# Antibody Fv variants against an Actinomycetes DUF4439 protein

Target, a DUF4439 domain-containing protein from an Actinomycetes bacterium: MSVIDDLQSALAGEHAAVYGYGVIGGRLSGSKKAQALAGLNEHRSTRDQLSRLIVSRGAEPVPAEPSYVVDVSTGKQSQLVSTAINIEDRLCVRYANLVLNTDQGARTLAIAQLQGCAVRSALWSKTAQAFPGLVEATPQP

Starting Fv: VH: EVTLKESGPALVKPTQTLTLTCTFSGFSLSTEMLAVGWIRQPPGKALEWLANIYWEDGKIYNPSLKNRLTISKDTSKNQVVLTMTNMDPVDTATYYCARVIDQTFDVWGQGTMVTVSS VL: DIQMTQSPSSLSASVGDRVTITCLASEDIDKDLAWYQQKPGKAPKLLIYATDGLESGVPSRFSGSGSGTDYTLTISSLQPEDFATYYCQQYNDLPWTFGGGTKVEIK

Structure prediction before any mutation:
């Protein structure tokens, strides 16, 4: 696989992530919504970085699809959190591949984004544990 | 300023199909990743949620009415349309459309009263 | 379906009174609860989301609390414009359901 092919695969993944975070962010509430909006902004930034890298290497960035399948079937907040975890985990795989077959600039971005996706996946997993029905009782300082 | 306005017939006969249009302004479903919902209120009674339509064309319906309801949108016209088949006198209510944020309804239309009588 | 039971169904109060309205869910709704105010002939107005989040433009005398199945709307000092019917709404599980309402009247 060429470095351009791997960069385009990562960009396609970020397009799906931006869309997916928009879908779940429109349905989340409270602190979960704030976390989703932060993730959306990070993925938009990464999408733009990937586009710039692809252009700098003489290729045209792949466009976003009109829509993507996002699992929101139950309407529950916990399903939306699981969907966010799946988005991040799928991106981790794409960046791991990019790290293996990269020039120096692409590899540097891939390492940073692999760490970013892993951290966001871990934070969502902590959020899933923290928001069973007991988490709403927050003591005052 | 965000506004929504319901339009449709004030009187419907039993078994007929009701079609309501929500025309909204001051926000864009696609740009702001939002939704529009429909809620009804029989005279003197509680509110009942009917359906939501999301910016990505996702749709959810109250299961008790699912076989009777269809929701659609025309984003170029800022309109959402609700169709309800086989109307019955118990469906007499004020029908509202509202902007959905976080599965709540933050801005409501003024409502339109629909009477179903033989 | 998650049933929402509001109490009381009506109450009479004077300007300046502290008013408390209760909403009980038939199962845990994980703080996915909103409160609405409705005046006669008018559409509902969102007051509170996520149990205790105050909607923009809503006076600070309105507050919400609760967890699990038990939720409360409090008006700390009732004003003339607060005489209305109040509804809770859960959005934890489909279908989204509302309470039966609490009518707050002037004594």
């Amino acid at each position: 696989m060429s470095v351009i092919d791997d960069l385009q695969s990562a960009l396609a993944g970020e397009h799906a992530a931006v869309y997916g975070y928009g879908v779940i962010g429109g349905r989340l509430s409270g602190s979960k919504k704030a976390q989703a909006l932060a993730g959306l902004n990070e993925h938009r930034s990464t999408r733009d970085q990937l586009s710039r890298l692809i252009v700098s290497r003489g290729a045209e960035p792949v466009p976003a699809e009109p829509s993507y399948v996002v699992d929101v079937s139950t309407g529950k907040q916990s399903q939306l959190v699981s969907t966010a975890i799946n988005i991040e985990d799928r991106l981790c795989v794409r960046y791991a591949n990019l790290v293996l077959n990269t020039d120096q600039g692409a590899r540097t971005l891939a390492i940073a984004q692999l760490q970013g996706c892993a951290v966001r996946s871990a934070l969502w997993s902590k959020t899933a544990q923290a928001f069973p029905g007991l988490v709403e009782a927050t003591p005052q300082p | 300023e965000v506004t929504l306005k319901e339009s449709g017939p004030a009187l419907v006969k039993p078994t007929q199909t009701l079609t309501l249009t929500c025309t909204f302004s001051g926000f864009s479903l696609s740009t702001e990743m939002l939704a529009v919902g429909w809620i009804r209120q029989p005279p003197g009674k509680a509110l009942e949620w009917l359906a939501n339509i999301y910016w990505e064309d996702g749709k959810i319906y109250n299961p008790s009415l699912k076989n009777r309801l269809t929701i659609s949108k025309d984003t170029s016209k800022n309109q959402v349309v609700l169709t309800m088949t086989n109307m019955d006198p118990v469906d007499t209510a004020t029908y509202y459309c509202a902007r959905v944020i976080d599965q709540t309804f933050d801005v409501w239309g003024q409502g339109t009263m629909v009477t179903v009588s033989s | 379906d998650i049933q929402m039971t509001q109490s009381p169904s009506s109450l009479s109060a004077s300007v300046g009174d502290r008013v408390t309205i209760t909403c009980l869910a038939s199962e845990d709704i994980d703080k996915d609860l909103a409160w609405y105010q409705q005046k006669p002939g008018k559409a509902p107005k969102l007051l509170i989301y996520a149990t205790d989040g105050l909607e923009s433009g809503v006076p600070s005398r309105f507050s919400g609390s609760g967890s699990g199945t038990d939720y409360t709307l409090t008006i700390s000092s009732l004003q003339p414009e607060d005489f209305a019917t109040y509804y809770c709404q859960q959005y934890n599980d489909l279908p989204w359901t509302f309470g039966g309402g609490t009518k707050v009247e002037i004594k």

The site combined helical target residues, including Y19, G22, V23, R27 and K33, with loops at L28 to G30 and V72 to K76. At the start, heavy-chain M33, Y54, W55, E56 and Q103 covered the stretch from Y19 to R27. Three salt bridges joined the partners: heavy-chain E56 to R27, heavy-chain D102 to K33, and light-chain D93 to K76.

Antibody residues are marked heavy-chain or light-chain, and unmarked residues belong to the target. Numbering runs sequentially along each chain. All structures and binding outcomes here were computed, and none came from experiment.

## 1. Light-chain D32T

Light-chain D32T was predicted to improve binding over the starting Fv, and this mutant became the incumbent, the design on which further changes were made. The aspartate had only grazed S29 and Q77, whereas the threonine packed against S29 in a shifted pose. A small neutral side chain may have fitted this loop more easily in that setting.

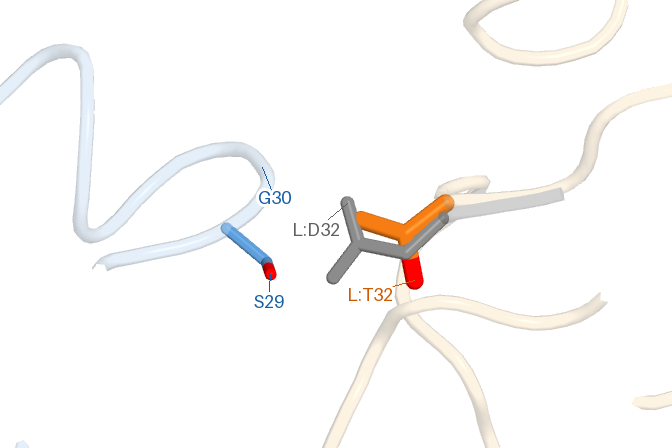
Light-chain D32T, with the old binder laid onto the new pose, showing the old side chain in gray, the new one in orange and target S29 and G30 in blue. Throughout, dashed lines are the polar contacts of just the one model drawn; the text counts only contacts that most of the models share.

## 2. Heavy-chain Y54E

The predicted effect of heavy-chain Y54E was strongly negative, so the incumbent stayed. The tyrosine had rested against R27, and an aromatic ring offers arginine a broad surface that glutamate lacks. Losing that surface is a plausible cause, but the mutant could not be placed reliably enough to read its contacts.

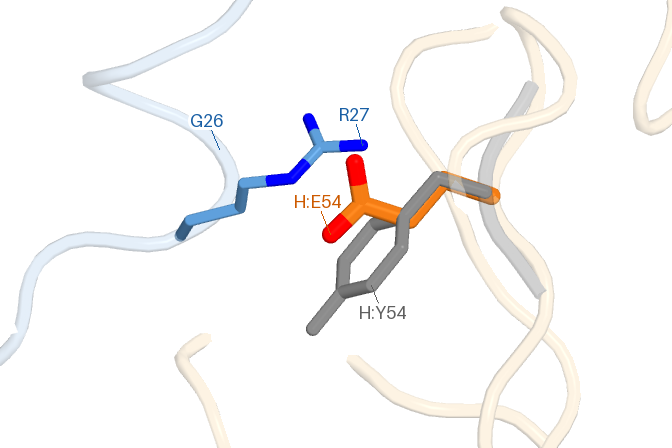
Heavy-chain Y54E near target G26 and R27, with the mutant laid onto the earlier design's pose.

## 3. Heavy-chain Q103Y

Heavy-chain Q103Y was predicted to impair binding and was dropped. The glutamine had packed against R27 and hydrogen-bonded to the backbone of G26. Tyrosine touched R27 and G75 but made no such bond. The pose moved, and although some contacts formed elsewhere, heavy-chain D102 lost its salt bridge to K33. The ring may have been too bulky for this spot.

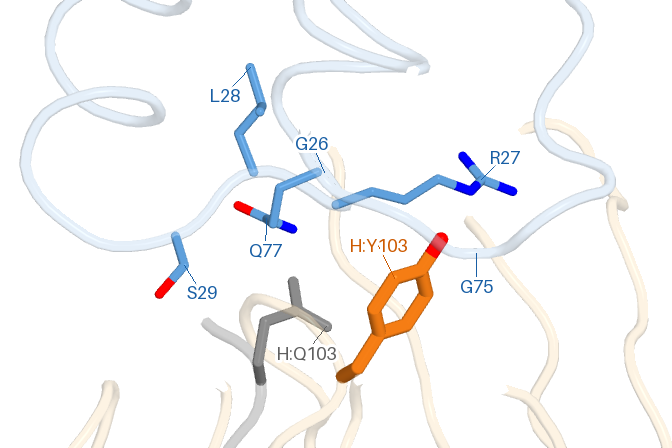
Heavy-chain Q103Y among target G26 to S29, G75 and Q77.

## 4. Light-chain N92E

Light-chain N92E left predicted binding about the same, and the incumbent was kept. The asparagine had lain at the fringe of S29, K32 and Q77. After a shift in pose, the glutamate was just as loosely placed near G75, K76 and Q77, so the added charge apparently found no firm partner.

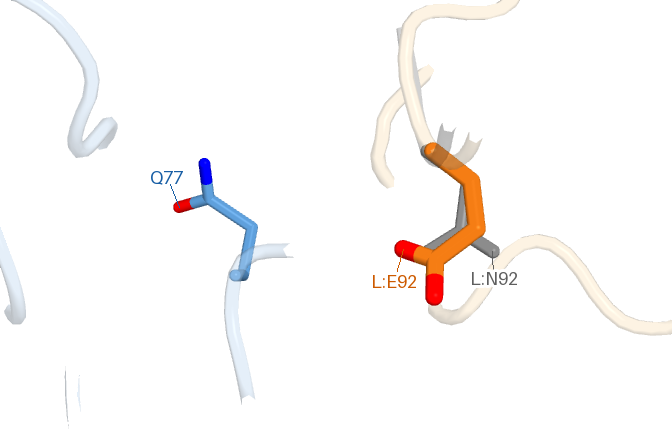
Light-chain N92E beside target Q77, with the old binder laid onto the new pose.

## 5. Heavy-chain Y54D

With heavy-chain Y54D, the Fv was less likely to bind, by the model, and the change was discarded. Aspartate replaced the tyrosine's packing against R27 with a salt bridge. Nearby, heavy-chain W55 exchanged Y19 for G26, and heavy-chain E56 lost touch with V23. Both acids tried here fared worse than tyrosine, suggesting that ring packing mattered more than another charge beside the arginine.

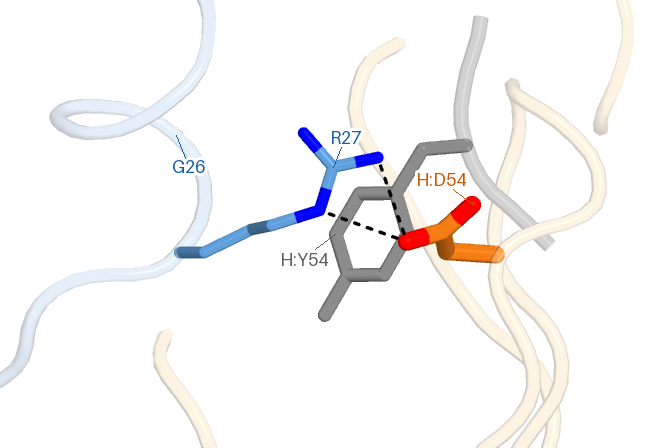
Heavy-chain Y54D next to target G26 and R27.

## 6. Heavy-chain I60Y

Heavy-chain I60Y was predicted to stabilize the complex and was carried forward. Isoleucine had scarcely reached G75. The longer tyrosine packed against R27, T74 and G75 and formed hydrogen bonds to R27 and the backbone of V72. The gain probably came from one side chain, with both a ring and a hydroxyl, engaging the helix and the neighboring loop at once.

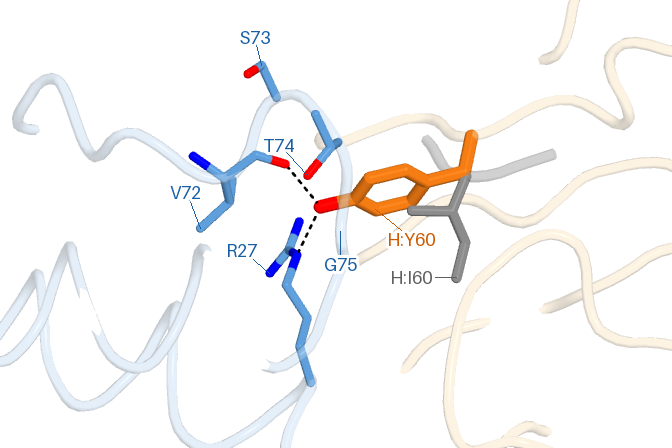
Heavy-chain I60Y with target R27 and V72 to G75.

## 7. Heavy-chain Q103N

For heavy-chain Q103N the predicted effect was positive, making this mutant the incumbent. In the preceding design, the glutamine had only packed against R27. Asparagine, one methylene shorter, hydrogen-bonded to S29 and to the backbone of R27 and L28, so its amide seems to have sat at a better distance from those polar groups. Light-chain D30 also gained a hydrogen bond to S31, while heavy-chain E56 came away from V23.

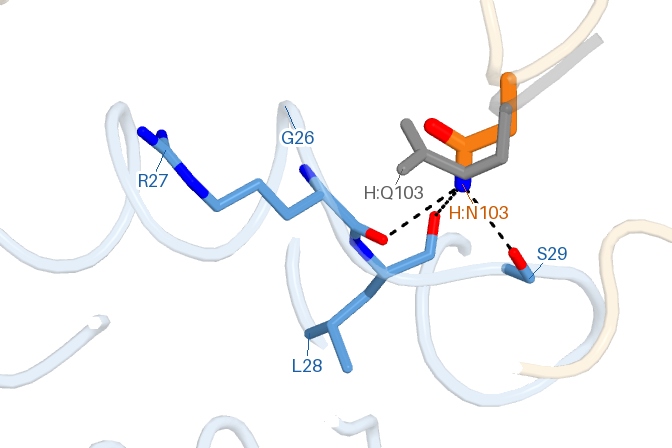
Heavy-chain Q103N alongside target G26, R27, L28 and S29.

## 8. Light-chain D93L

Light-chain D93L was predicted to diminish binding sharply and was not kept. The aspartate had lain against K76 and Q77, with a hydrogen bond to the Q77 backbone. Leucine packed against T74 and K76, but its side chain could neither hydrogen-bond nor complement the lysine's charge. The pose shifted, and heavy-chain Y60 lost its contacts with V72 and T74. These losses apparently outweighed new heavy-chain contacts with G22 and L40.

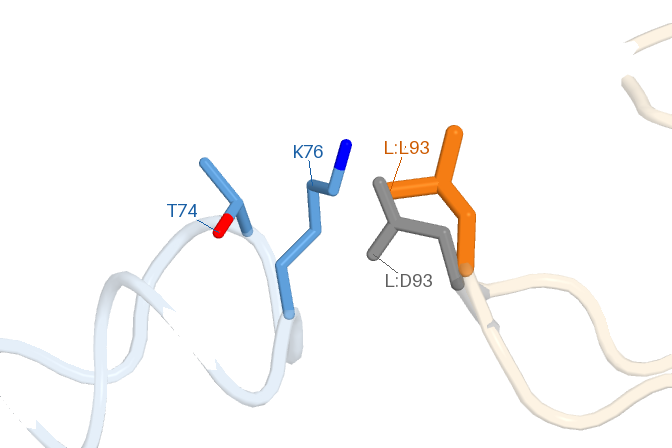
Light-chain D93L near target T74 and K76, with the old binder laid onto the new pose.

## 9. Heavy-chain N103W

Heavy-chain N103W was predicted to destabilize the complex, so the asparagine remained. Tryptophan kept a hydrogen bond to the R27 backbone and packed against R27 and G75, but gave up the bonds to L28 and S29. In the altered pose, heavy-chain Y60 no longer lay against T74 or G75. As with tyrosine at this position, a large ring seemed to fit only by moving the antibody.

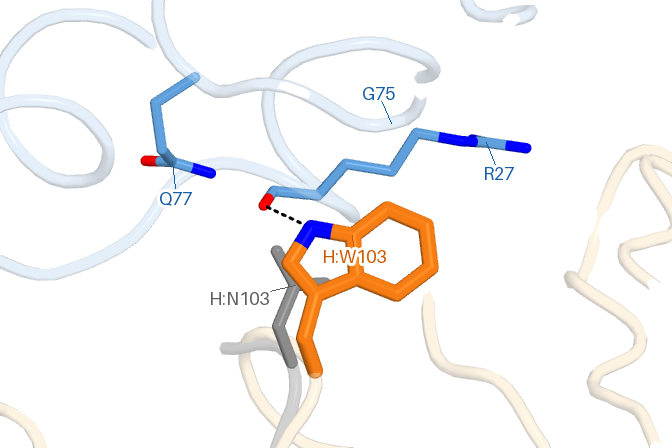
Heavy-chain N103W with target R27, G75 and Q77, the old binder laid onto the new pose.

## 10. Light-chain D30Y

The predicted effect of light-chain D30Y was roughly neutral, and the incumbent stood. The aspartate's hydrogen bond to S31 gave way to a glancing contact between tyrosine and P132. The heavy chain gained packing at G22 and V23, while contacts with S29 and T74 were lost. The gains and losses may simply have cancelled.

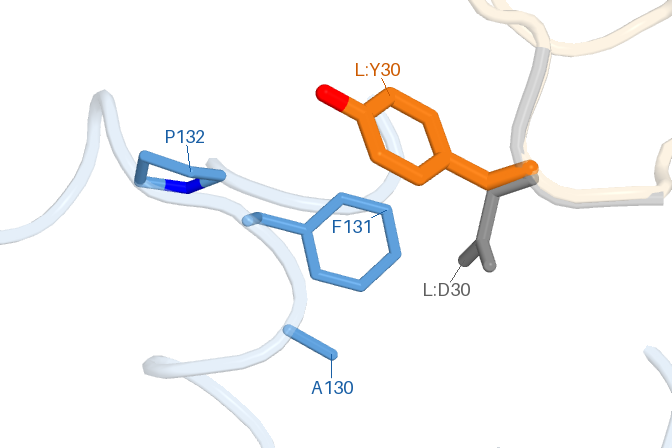
Light-chain D30Y near target A130, F131 and P132, with the old binder laid onto the new pose.

## 11. Heavy-chain G58A

By the model, heavy-chain G58A made the Fv far less likely to bind, and glycine was retained. Both residues only brushed R27, so their own contacts do not explain the result. Elsewhere, heavy-chain Y60 stopped packing against R27, and the light chain lost hydrogen bonds to S29 and S31. One possibility is that CDR-H2 needed a backbone shape or tight spacing that glycine allows and alanine does not.

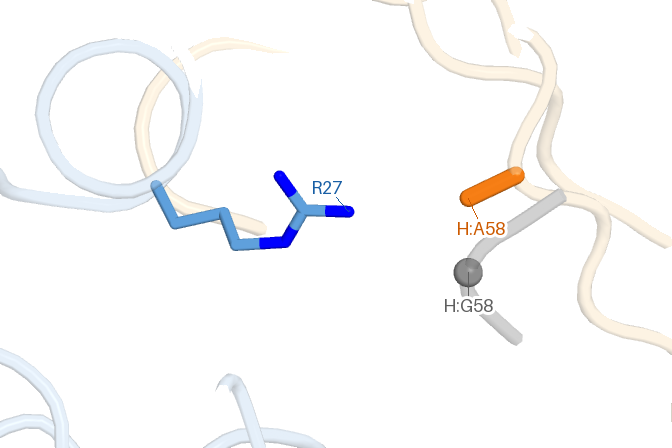
Heavy-chain G58A beside target R27.

## 12. Heavy-chain D102E

The heavy-chain D102E mutant was about as likely to bind as the incumbent, by the model, and did not replace it. Aspartate had formed a salt bridge with K33, whereas the longer glutamate packed against that lysine. An acid stayed near K33 in both cases, which may explain why the exact pairing mattered little.

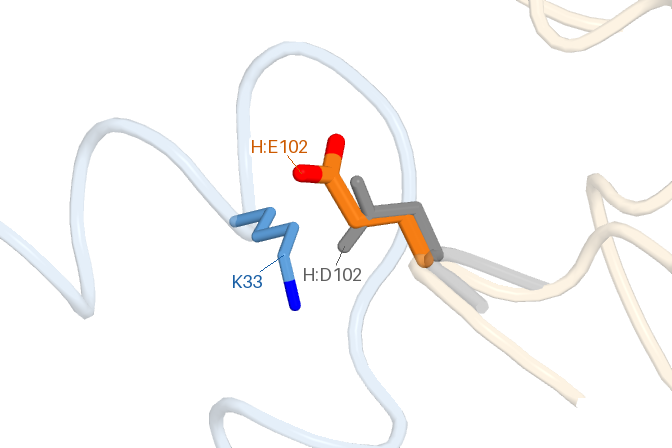
Heavy-chain D102E next to target K33.

## 13. Heavy-chain E56L

Heavy-chain E56L was predicted to impair binding severely and was rejected. The glutamate had made a salt bridge with R27, while leucine found no consistent contact with the target. Its neighbor, heavy-chain W55, also lost its packing against Y19 and V23. The charge pair therefore probably both held the arginine and helped seat CDR-H2 on the helix.

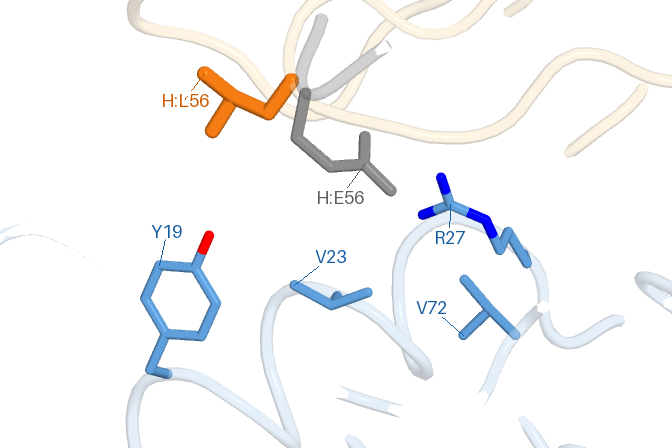
Heavy-chain E56L among target Y19, V23, R27 and V72.

## 14. Heavy-chain N103D

Heavy-chain N103D had a large negative predicted effect, leaving the incumbent in place. No dependable pose emerged, so any explanation rests on the asparagine's hydrogen bonds to S29 and the backbone of R27 and L28. Aspartate is nearly the same size, but it lacks the amide's hydrogen-bond donor, and its charge would be poorly suited to facing backbone carbonyls.

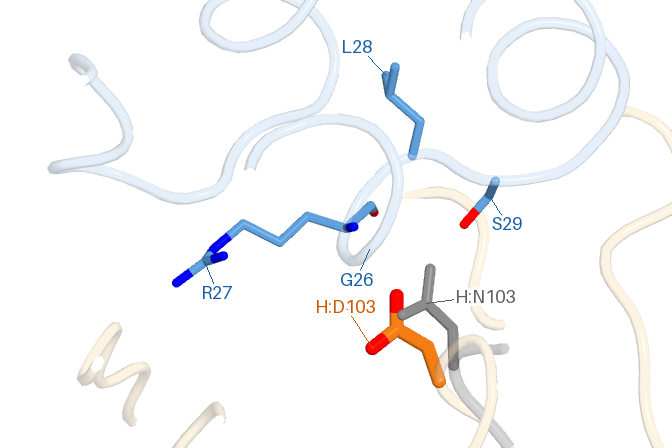
Heavy-chain N103D near target G26 to S29, with the mutant laid onto the earlier design's pose.

## 15. Heavy-chain I101D and light-chain T32D/N92Y

Together, heavy-chain I101D and light-chain T32D/N92Y were predicted to boost binding. All three entered the incumbent, reversing the first mutant's change. Heavy-chain I101 had made no lasting contact, but the aspartate formed a salt bridge with K33 as heavy-chain D102 lost its own. Light-chain D32 hydrogen-bonded to Q77 in place of the threonine's packing against S29. Light-chain Y92 packed against Q77 and bonded to it through its own backbone, where the asparagine had been peripheral.

The heavy chain also gained contacts at G22 and G26, while hydrogen bonds to S29 and S31 were lost. A closer hold on Q77 may have helped, but the gain cannot be assigned to any single change.

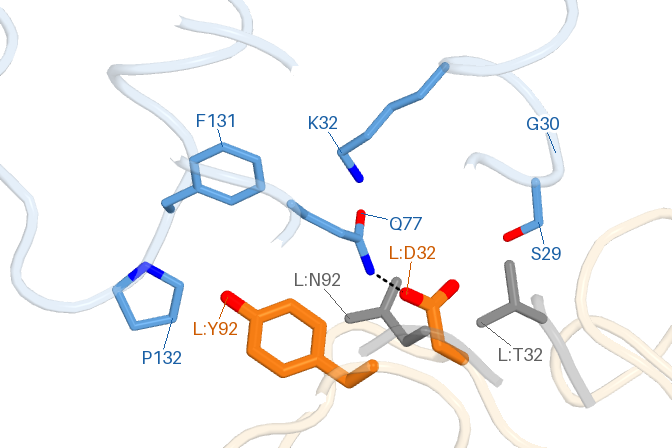
Light-chain T32D/N92Y with target S29, G30, K32, Q77, F131 and P132.

## 16. Heavy-chain Y60W and light-chain D28F/D93N

Together, heavy-chain Y60W and light-chain D28F/D93N were predicted to diminish binding, and none was adopted. Heavy-chain W60 preserved the tyrosine's packing and its bond to the V72 backbone, but not the hydrogen bond to R27. Light-chain F28 lay against P132, as the aspartate had. Light-chain N93 still touched K76 without the salt bridge, and light-chain D32 lost its bond to Q77. The missing polar contacts are a plausible cause, though the three changes were not tested separately.

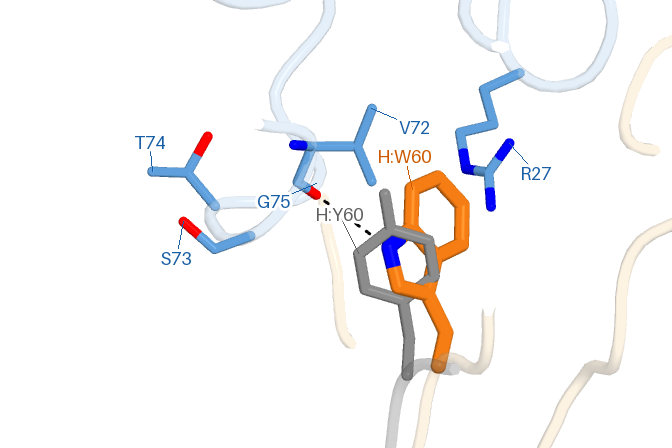
Heavy-chain Y60W with target R27 and V72 to G75.

## The best design and what the target wants

Mutant 15 was the best overall. By the model it was far more likely to bind than the starting Fv, and its interface was predicted with confidence. Its net changes were heavy-chain I60Y/I101D/Q103N and light-chain N92Y.

Final Fv: VH: EVTLKESGPALVKPTQTLTLTCTFSGFSLSTEMLAVGWIRQPPGKALEWLANIYWEDGKYYNPSLKNRLTISKDTSKNQVVLTMTNMDPVDTATYYCARVDDNTFDVWGQGTMVTVSS VL: DIQMTQSPSSLSASVGDRVTITCLASEDIDKDLAWYQQKPGKAPKLLIYATDGLESGVPSRFSGSGSGTDYTLTISSLQPEDFATYYCQQYYDLPWTFGGGTKVEIK

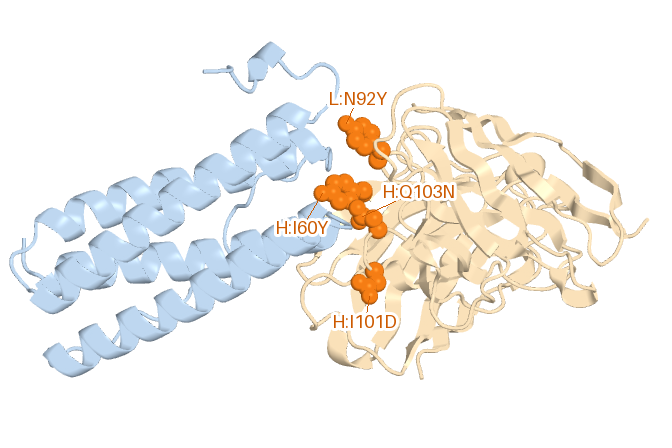
The whole final complex, with the target in pale blue, the Fv in pale orange and the side chains that differ from the start as orange spheres.

The predictions favored surrounding R27 with complementary side chains: an aromatic ring at heavy-chain 54, an acid at heavy-chain 56, and a tyrosine at heavy-chain 60 that also reached V72 and G75. Heavy-chain 103 did best with a short, neutral amide able to bond to the target backbone. Heavy-chain M33 and W55 covered Y19, G22, V23 and L40, although neither was varied.

Around this core, the favored design met each of three lysines with an aspartate: heavy-chain D101 at K33, light-chain D30 at K32 and light-chain D93 at K76. Light-chain D32 and Y92 held Q77. Light-chain 30 and heavy-chain 102 each tolerated the one substitution tried.

The predictions argued against acids at heavy-chain 54, large rings or aspartate at heavy-chain 103, leucine in place of heavy-chain E56 or light-chain D93, and even an added methyl group at heavy-chain G58. Although the site carried several positive charges, added negative charge was no general route to better predicted binding, and was disfavored where it displaced a well-placed ring or amide.